Tuning a minibinder against a Sulfolobaceae DNA-binding protein

The target is a DNA-binding protein from Sulfolobaceae, or possibly one domain of it: MWREIPLHYIILEILKKRNAPITDEDLYNEVKKSVNYEISFSDFLKALMKLEIRGFITVTLIRENVRMINYIGEKE

The starting design is a helical minibinder of 86 residues: SEKEEYKREVDKLFALVEELRREGFSSRQIVRIFRGLSPIEKIALYAFLEGHTFSEIKRILGGRSVKDVFRRIVERAKELARELAQ

This is the structural model for those sequences.
């Protein structure tokens, strides 16, 4: 049994590379493309909440059931 | 169902953070608020976010109601936000 890369690391890498806000649905699709195993949307949302309460991202509701994700953690 | 209940709790947490942001709290202030939760509240919250079942979390909480603890987390965060605003 080998260790999976934590989902929040994958999210952070995509967000850093993108350098622009992205919707939760679009980010979820990008994450799914980056791995070859199934990720539920529920697991994805939990990872976003972990990142937000630790201060790495903001999650803003821009309309019903659509969230905008913005990276605010490490800057270069 | 437990799946729907789980999703509702995640949505409540996002709603809480959105409410705090609407009230003018910065991301750093929101981090401080969540850091100010009690040890039991943090353990329950992070176990939930790591994907533990409600049964597992209840065991961690010593048999306490998970629903009651999550309600307390929301109440405590708002209480801490008010303290921070003064």
């Amino acid at each position: 049994m080998w260790r999976e890369i934590p989902l929040h690391y994958i999210i952070l890498e995509i967000l850093k590379k993108r350098n622009a806000p992205i919707t939760d649905e679009d980010l979820y699709n990008e994450v799914k493309k980056s791995v070859n195993y199934e990720i539920s949307f529920s697991d994805f949302l939990k990872a976003l909440m972990k990142l937000e309460i630790r201060g790495f991202i903001t999650v803003t509701l821009i309309r019903e059931n659509v969230r905008m994700i913005n990276y605010i953690g490490e800057k270069e | 169902s437990e799946k729907e209940e789980y999703k509702r709790e995640v949505d409540k947490l996002f709603a809480l953070v959105e409410e705090l942001r609407r009230e003018g709290f910065s991301s750093r202030q929101i981090v401080r608020i969540f850091r100010g939760l009690s040890p039991i509240e943090k353990i329950a919250l992070y176990a939930f976010l790591e994907g533990h079942t409600f049964s597992e979390i209840k065991r961690i909480l010593g048999g306490r109601s998970v629903k009651d603890v999550f309600r307390r987390i929301v109440e405590r965060a708002k209480e801490l936000a008010r303290e921070l605003a003064q």

The site centres on a target helix that presents the nonpolar M49 and I53 among the charged K46, K50, E52 and R54. Neighbouring strands contribute T58, V59, L61 and R67. In the starting design, the binder's first helix lies against both the target helix and the strands, while its second and third helices also reach the target helix. All structures and outcomes here are computed predictions, and experiments might show different effects on binding.

Each variant is made from the best design so far, called the parent, and compared with it. Mutations are carried forward only when the variant ranks higher.

Variant 1. What happens when the binder takes F to Q at position 14 together with S to Y at position 27? Result: the variant ranks far lower. In the parent, F14 on the first helix rests against the target's L45, L48, M49, V59 and R67, while S27 on the second only grazes T58 and I72. The variant cannot be placed reliably on the target. A polar amide is probably a poor substitute for an aromatic ring on this largely nonpolar patch, but the effects of the two mutations cannot be separated here.

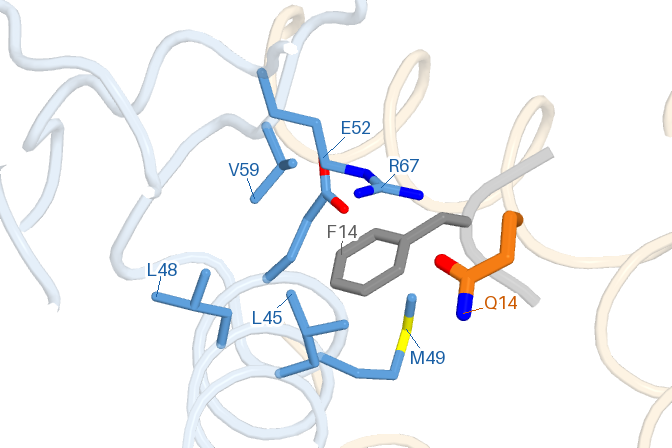
F to Q at position 14, laid onto the parent's pose, with the old side chain gray, the new one orange and target residues L45, L48, M49, E52, V59 and R67 blue. Here and below, any dashes link polar atoms that lie close in one sampled model; some don't hold up in repeat predictions, and the text doesn't count them.

Variant 2. How does the design respond to L to Y at position 49, in its third helix? Result: predicted binding is greatly reduced. The parent's leucine sits against the target's K46, M49 and K50, a reasonable match because lysines offer nonpolar stems below their charged tips. With tyrosine, no dependable bound arrangement emerges. Its larger, rigid ring may not fit the space that leucine fills.

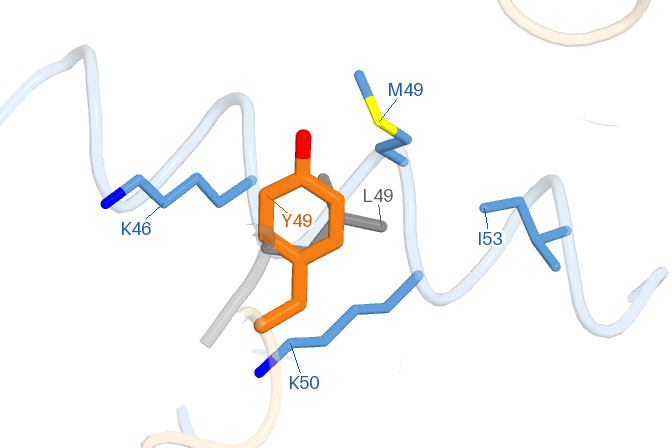
L to Y at position 49, beside target residues K46, M49, K50 and I53.

Variant 3. What does E to A at position 50, the next residue along the binder, do? Result: the variant is predicted to bind much worse. The binder's E50 forms a salt bridge with the target's K50 in the parent. Alanine has neither the charge nor the reach for this, and the variant's placement becomes uncertain, which suggests that the bridge helps hold the starting pose.

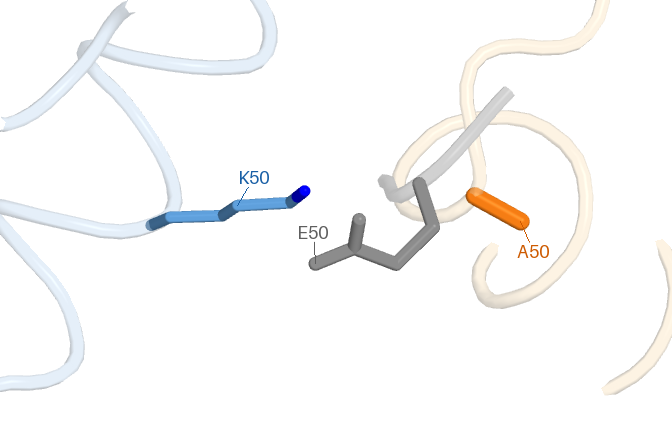
E to A at position 50, with the target's K50.

Variant 4. Where does S to I at position 27 leave the design? Result: it ranks lower than the parent. Serine only brushes the target's T58 and I72, yet with isoleucine the binder has no clearly defined position on the target. Such light contact explains little, though a bulky, branched side chain may be hard to accommodate beside the strand.

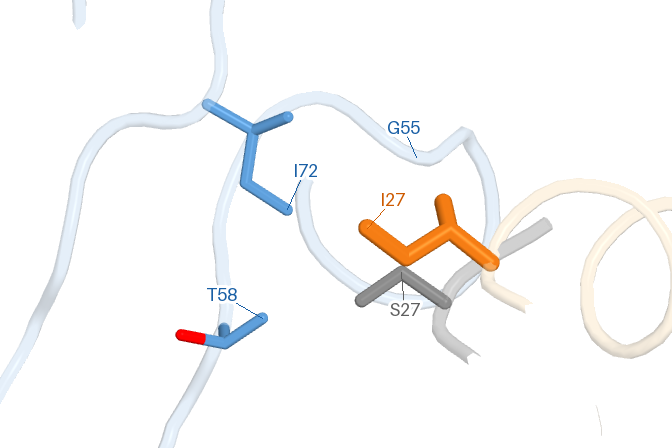
S to I at position 27, near target residues G55, T58 and I72.

Variant 5. What follows from L to V at position 13, in the first helix? Result: predicted binding is greatly improved, and this variant becomes the parent. Leucine leans on the target's M49, whereas the shorter valine makes no lasting contact, and the binder shifts. Its D11 trades a salt bridge with the target's R67 for one with K46. Its F14 leaves the target's L48 and gains K46 and K50, and its V10 lets go of L45. The benefit seems indirect: less bulk at position 13 may let the helix settle into a more favorable position.

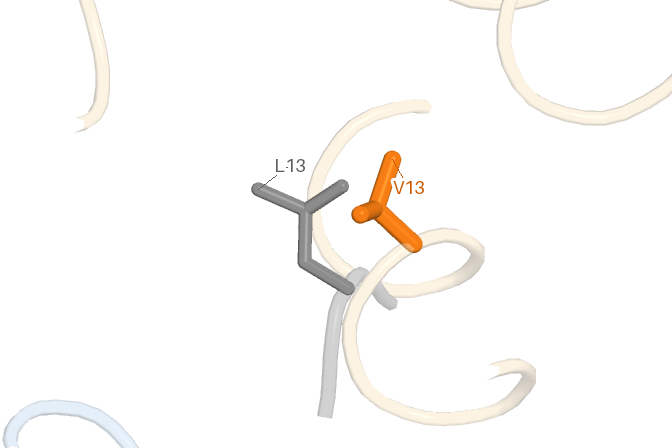
L to V at position 13, with the old binder laid onto the new pose and no target residue near enough to draw.

Variant 6. How does L to P at position 49 fare? Result: the variant is predicted to bind worse. In the shifted pose, the binder's L49 lies against the target's K50, I53 and R54. Proline keeps none of these contacts, and although the binder's Y46 now meets I53 and R54, that apparently does not compensate. Proline also lacks the backbone hydrogen used in helical hydrogen bonds, so it may disturb the third helix.

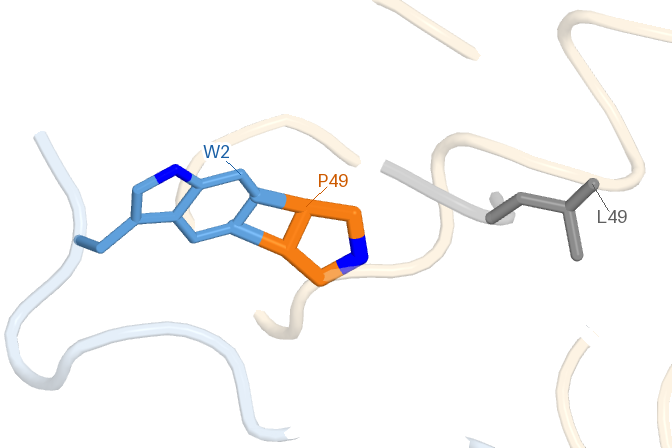
L to P at position 49, with the old binder laid onto the new pose and the target's W2 drawn.

Variant 7. What is the effect of F to I at position 14? Result: this variant ranks far below the parent. Phenylalanine spans the target's K46, M49 and K50, while isoleucine reaches only K46 and M49. Elsewhere, the binder's E18 loses the target's M49 and its L49 loses R54, although its R22 picks up L61. Being nonpolar appears insufficient here, and the breadth of the ring probably matters too.

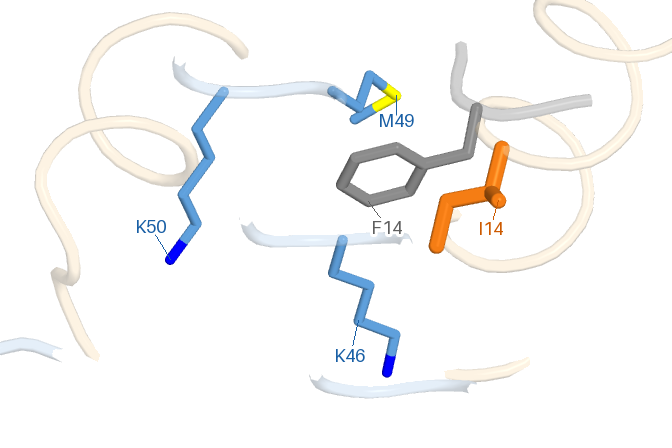
F to I at position 14, against target residues K46, M49 and K50.

Variant 8. What comes of A to E at position 15, also in the first helix? Result: the variant ranks higher, so E15 joins V13 in the parent. Neither alanine nor glutamate touches the target consistently, so the contacts do not explain the gain. An added negative charge might suit a site rich in lysine and arginine, but that is conjecture.

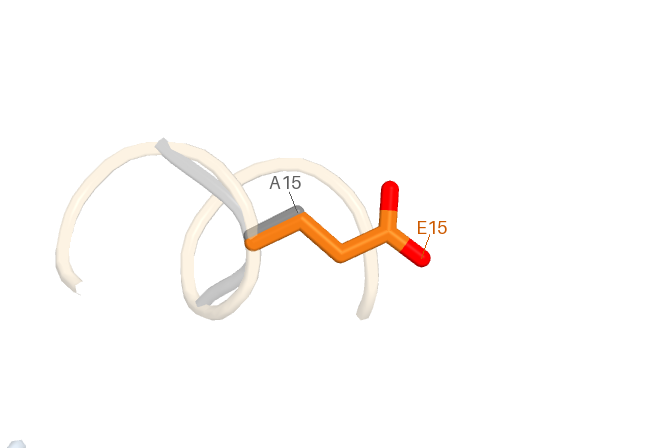
A to E at position 15, with no target residue within drawing distance.

Variant 9. How does F to R at position 48, in the third helix, compare with the parent? Result: predicted binding is reduced. The binder's phenylalanine rests on the target's K50, whereas arginine brings a positive charge close to that same lysine. Exchanging a nonpolar contact for repulsion between like charges is the likely cost.

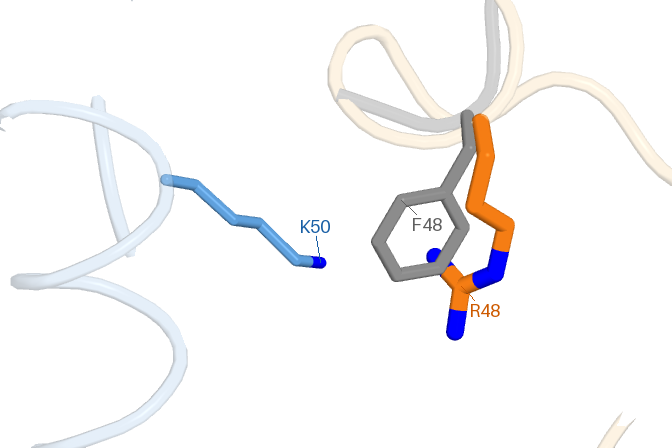
F to R at position 48, next to the target's K50.

Variant 10. What happens with S to T at position 27? Result: the variant ranks lower. In the current parent, S27 fits against the target's E52 and T58 and forms hydrogen bonds to E52 and the backbone of V59. Threonine retains all of this, so the contacts leave the drop unexplained. Its extra methyl group may be awkward in a spot suited to a small side chain, as isoleucine's bulk may be in variant 4.

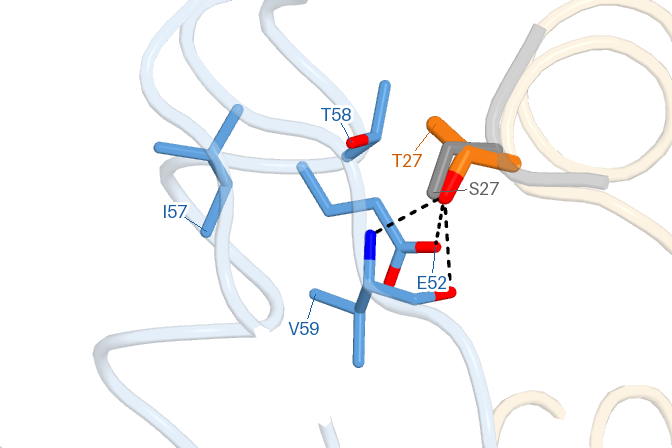
S to T at position 27, among target residues E52, I57, T58 and V59.

Variant 11. What if F to I at position 14 is combined with S to P at position 27? Result: the pair is predicted to bind far worse. No trustworthy complex is obtained, so the new contacts are unknown. Proline has no hydroxyl to replace serine's hydrogen bonds to the target's E52 and V59, and isoleucine lacks the ring that covers K46, M49 and K50. Since the isoleucine alone causes a large drop in variant 7, proline's share is unclear.

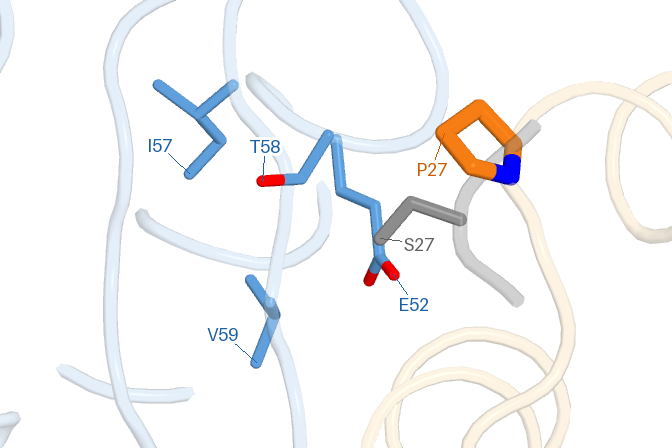
S to P at position 27, laid onto the parent's pose, with target residues E52, I57, T58 and V59.

Variant 12. How do V to I at position 17 and I to M at position 73 perform together? Result: predicted binding is sharply reduced. Position 17, in the first helix, touches the target's M49 with either side chain, and position 73, in the fifth, has no stable target contact either way. The binder's F34 loses the target's I53, while its E50 gains a salt bridge with R54. Extra bulk at 17 could nudge the interface, or methionine could alter the binder's own packing, but neither mutation is tested alone.

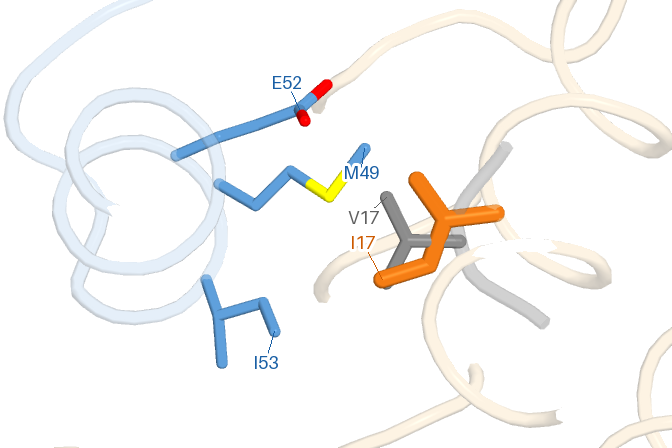
V to I at position 17, near target residues M49, E52 and I53.

Variant 13. What do Y to F at position 6 and I to E at position 43 bring? Result: the variant is predicted to bind better, and both mutations pass into the parent. These positions, in the first and third helices, have no persistent target contact before or after. The visible change is that the binder's Y46 now lies against the target's R54. A small adjustment of the third helix or the added negative charge could contribute, but the credit belongs to the pair.

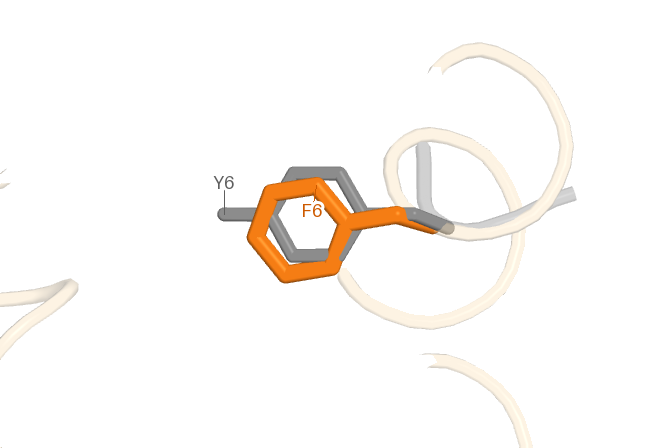
Y to F at position 6, with no target residue close enough to show.

Variant 14. What is the outcome of V to Y at position 31 with F to V at position 34? Result: the design ranks much lower. In the parent, both of these second-helix residues press on the target's I53, whereas the variant finds no reliable docking position. Enlarging one side chain while shrinking the other probably spoils the nonpolar surface fitted around I53, though either mutation could be mainly responsible.

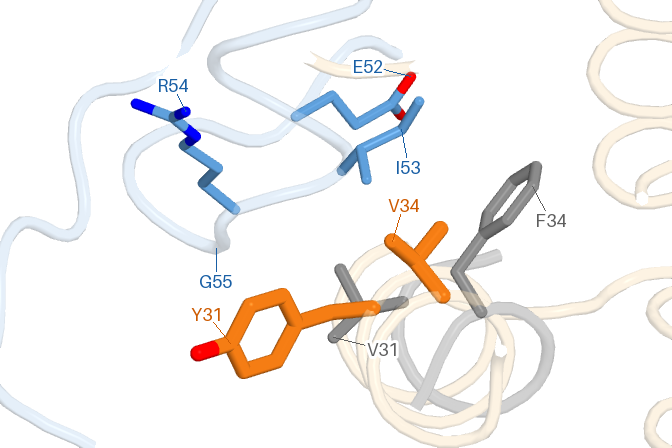
V to Y at position 31 and F to V at position 34, with target residues E52, I53, R54 and G55.

Variant 15. How does F to I at position 14 behave now that the parent also carries F6, E15 and E43? Result: predicted binding is reduced. Isoleucine again keeps the target's K46 and M49 but misses K50. The binder's V13 gains contact with M49, while its V17, E18 and Y46 lose the target's I53, M49 and R54, respectively. A loss in both backgrounds strengthens the case for the aromatic ring.

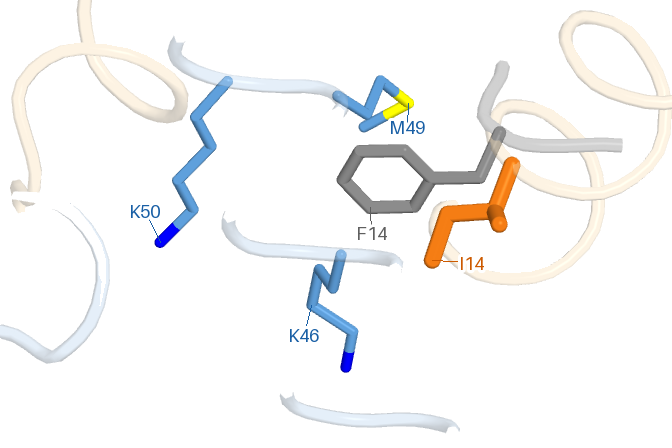
F to I at position 14, shown with the target's K46, M49 and K50.

Variant 16. What does V to M at position 13 do? Result: the variant is predicted to bind far worse. Valine only skims the target's I53, whereas methionine reaches the target's M49, as the original leucine does, and the binder adopts a different pose. Together with variant 5, this suggests that a longer side chain here makes its own contact at the expense of the overall fit.

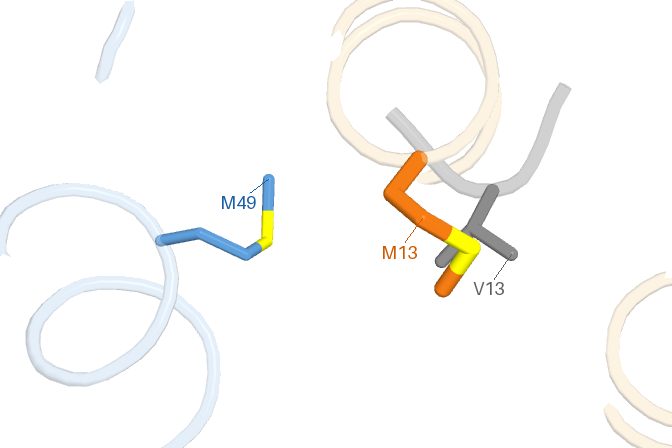
V to M at position 13, with the old binder laid onto the new pose and the target's M49 drawn.

Variant 17. How does D to E at position 11, in the first helix, affect the design? Result: predicted binding is essentially unchanged, and the parent keeps D11. Both acidic side chains form a salt bridge with the target's K46. The flexible lysine can probably accommodate the difference in length.

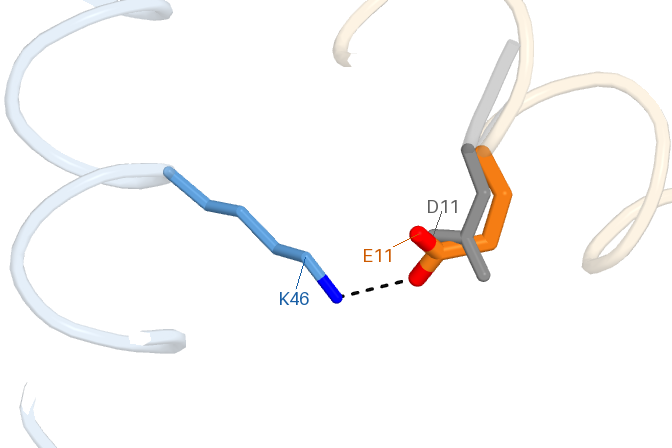
D to E at position 11, beside the target's K46.

The best design overall is variant 13, which ranks far higher than the start and has a confidently predicted interface. It carries Y to F at position 6, L to V at position 13, A to E at position 15 and I to E at position 43.

Its sequence is: SEKEEFKREVDKVFELVEELRREGFSSRQIVRIFRGLSPIEKEALYAFLEGHTFSEIKRILGGRSVKDVFRRIVERAKELARELAQ

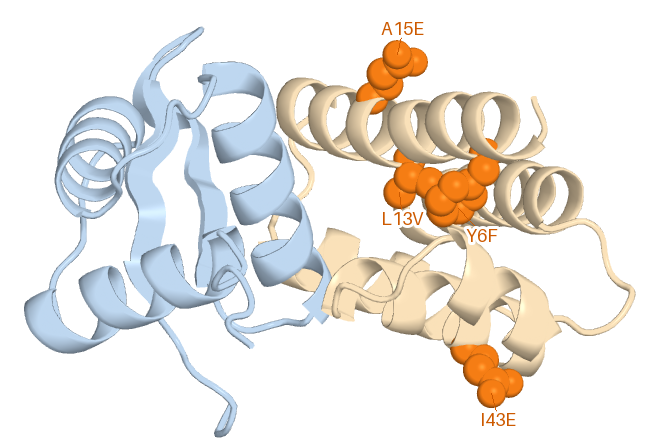
The whole final complex, with the target pale blue, the binder pale orange and the side chains that differ from the start as orange spheres.

For this target, the predictions favor a closely fitted nonpolar surface over the helix bearing M49 and I53. On the binder, that means an aromatic F14 across the target's K46, M49 and K50, a compact V17 on M49 and I53, and V31 and F34 around I53. From the binder's third helix, Y46 covers R54, F48 covers K50, and L49 meets K50, I53 and R54.

Around this patch, the favored design places polar partners. Either acidic residue at binder position 11 pairs with the target's K46, and a small serine at 27 hydrogen bonds to E52 and the V59 backbone. The binder's E18 and R21 form salt bridges with R67 and E52, though no variant tests them. Its E50 seems important in the starting pose but is not part of the final interface.

The predictions disfavor longer side chains at binder position 13, loss of the ring at 14, anything tried that is bulkier than serine at 27, arginine at 48 beside the target's K50, and tyrosine or proline at 49. None of the retained mutations makes steady contact with the target, so positions next to the interface deserve attention as well as those within it.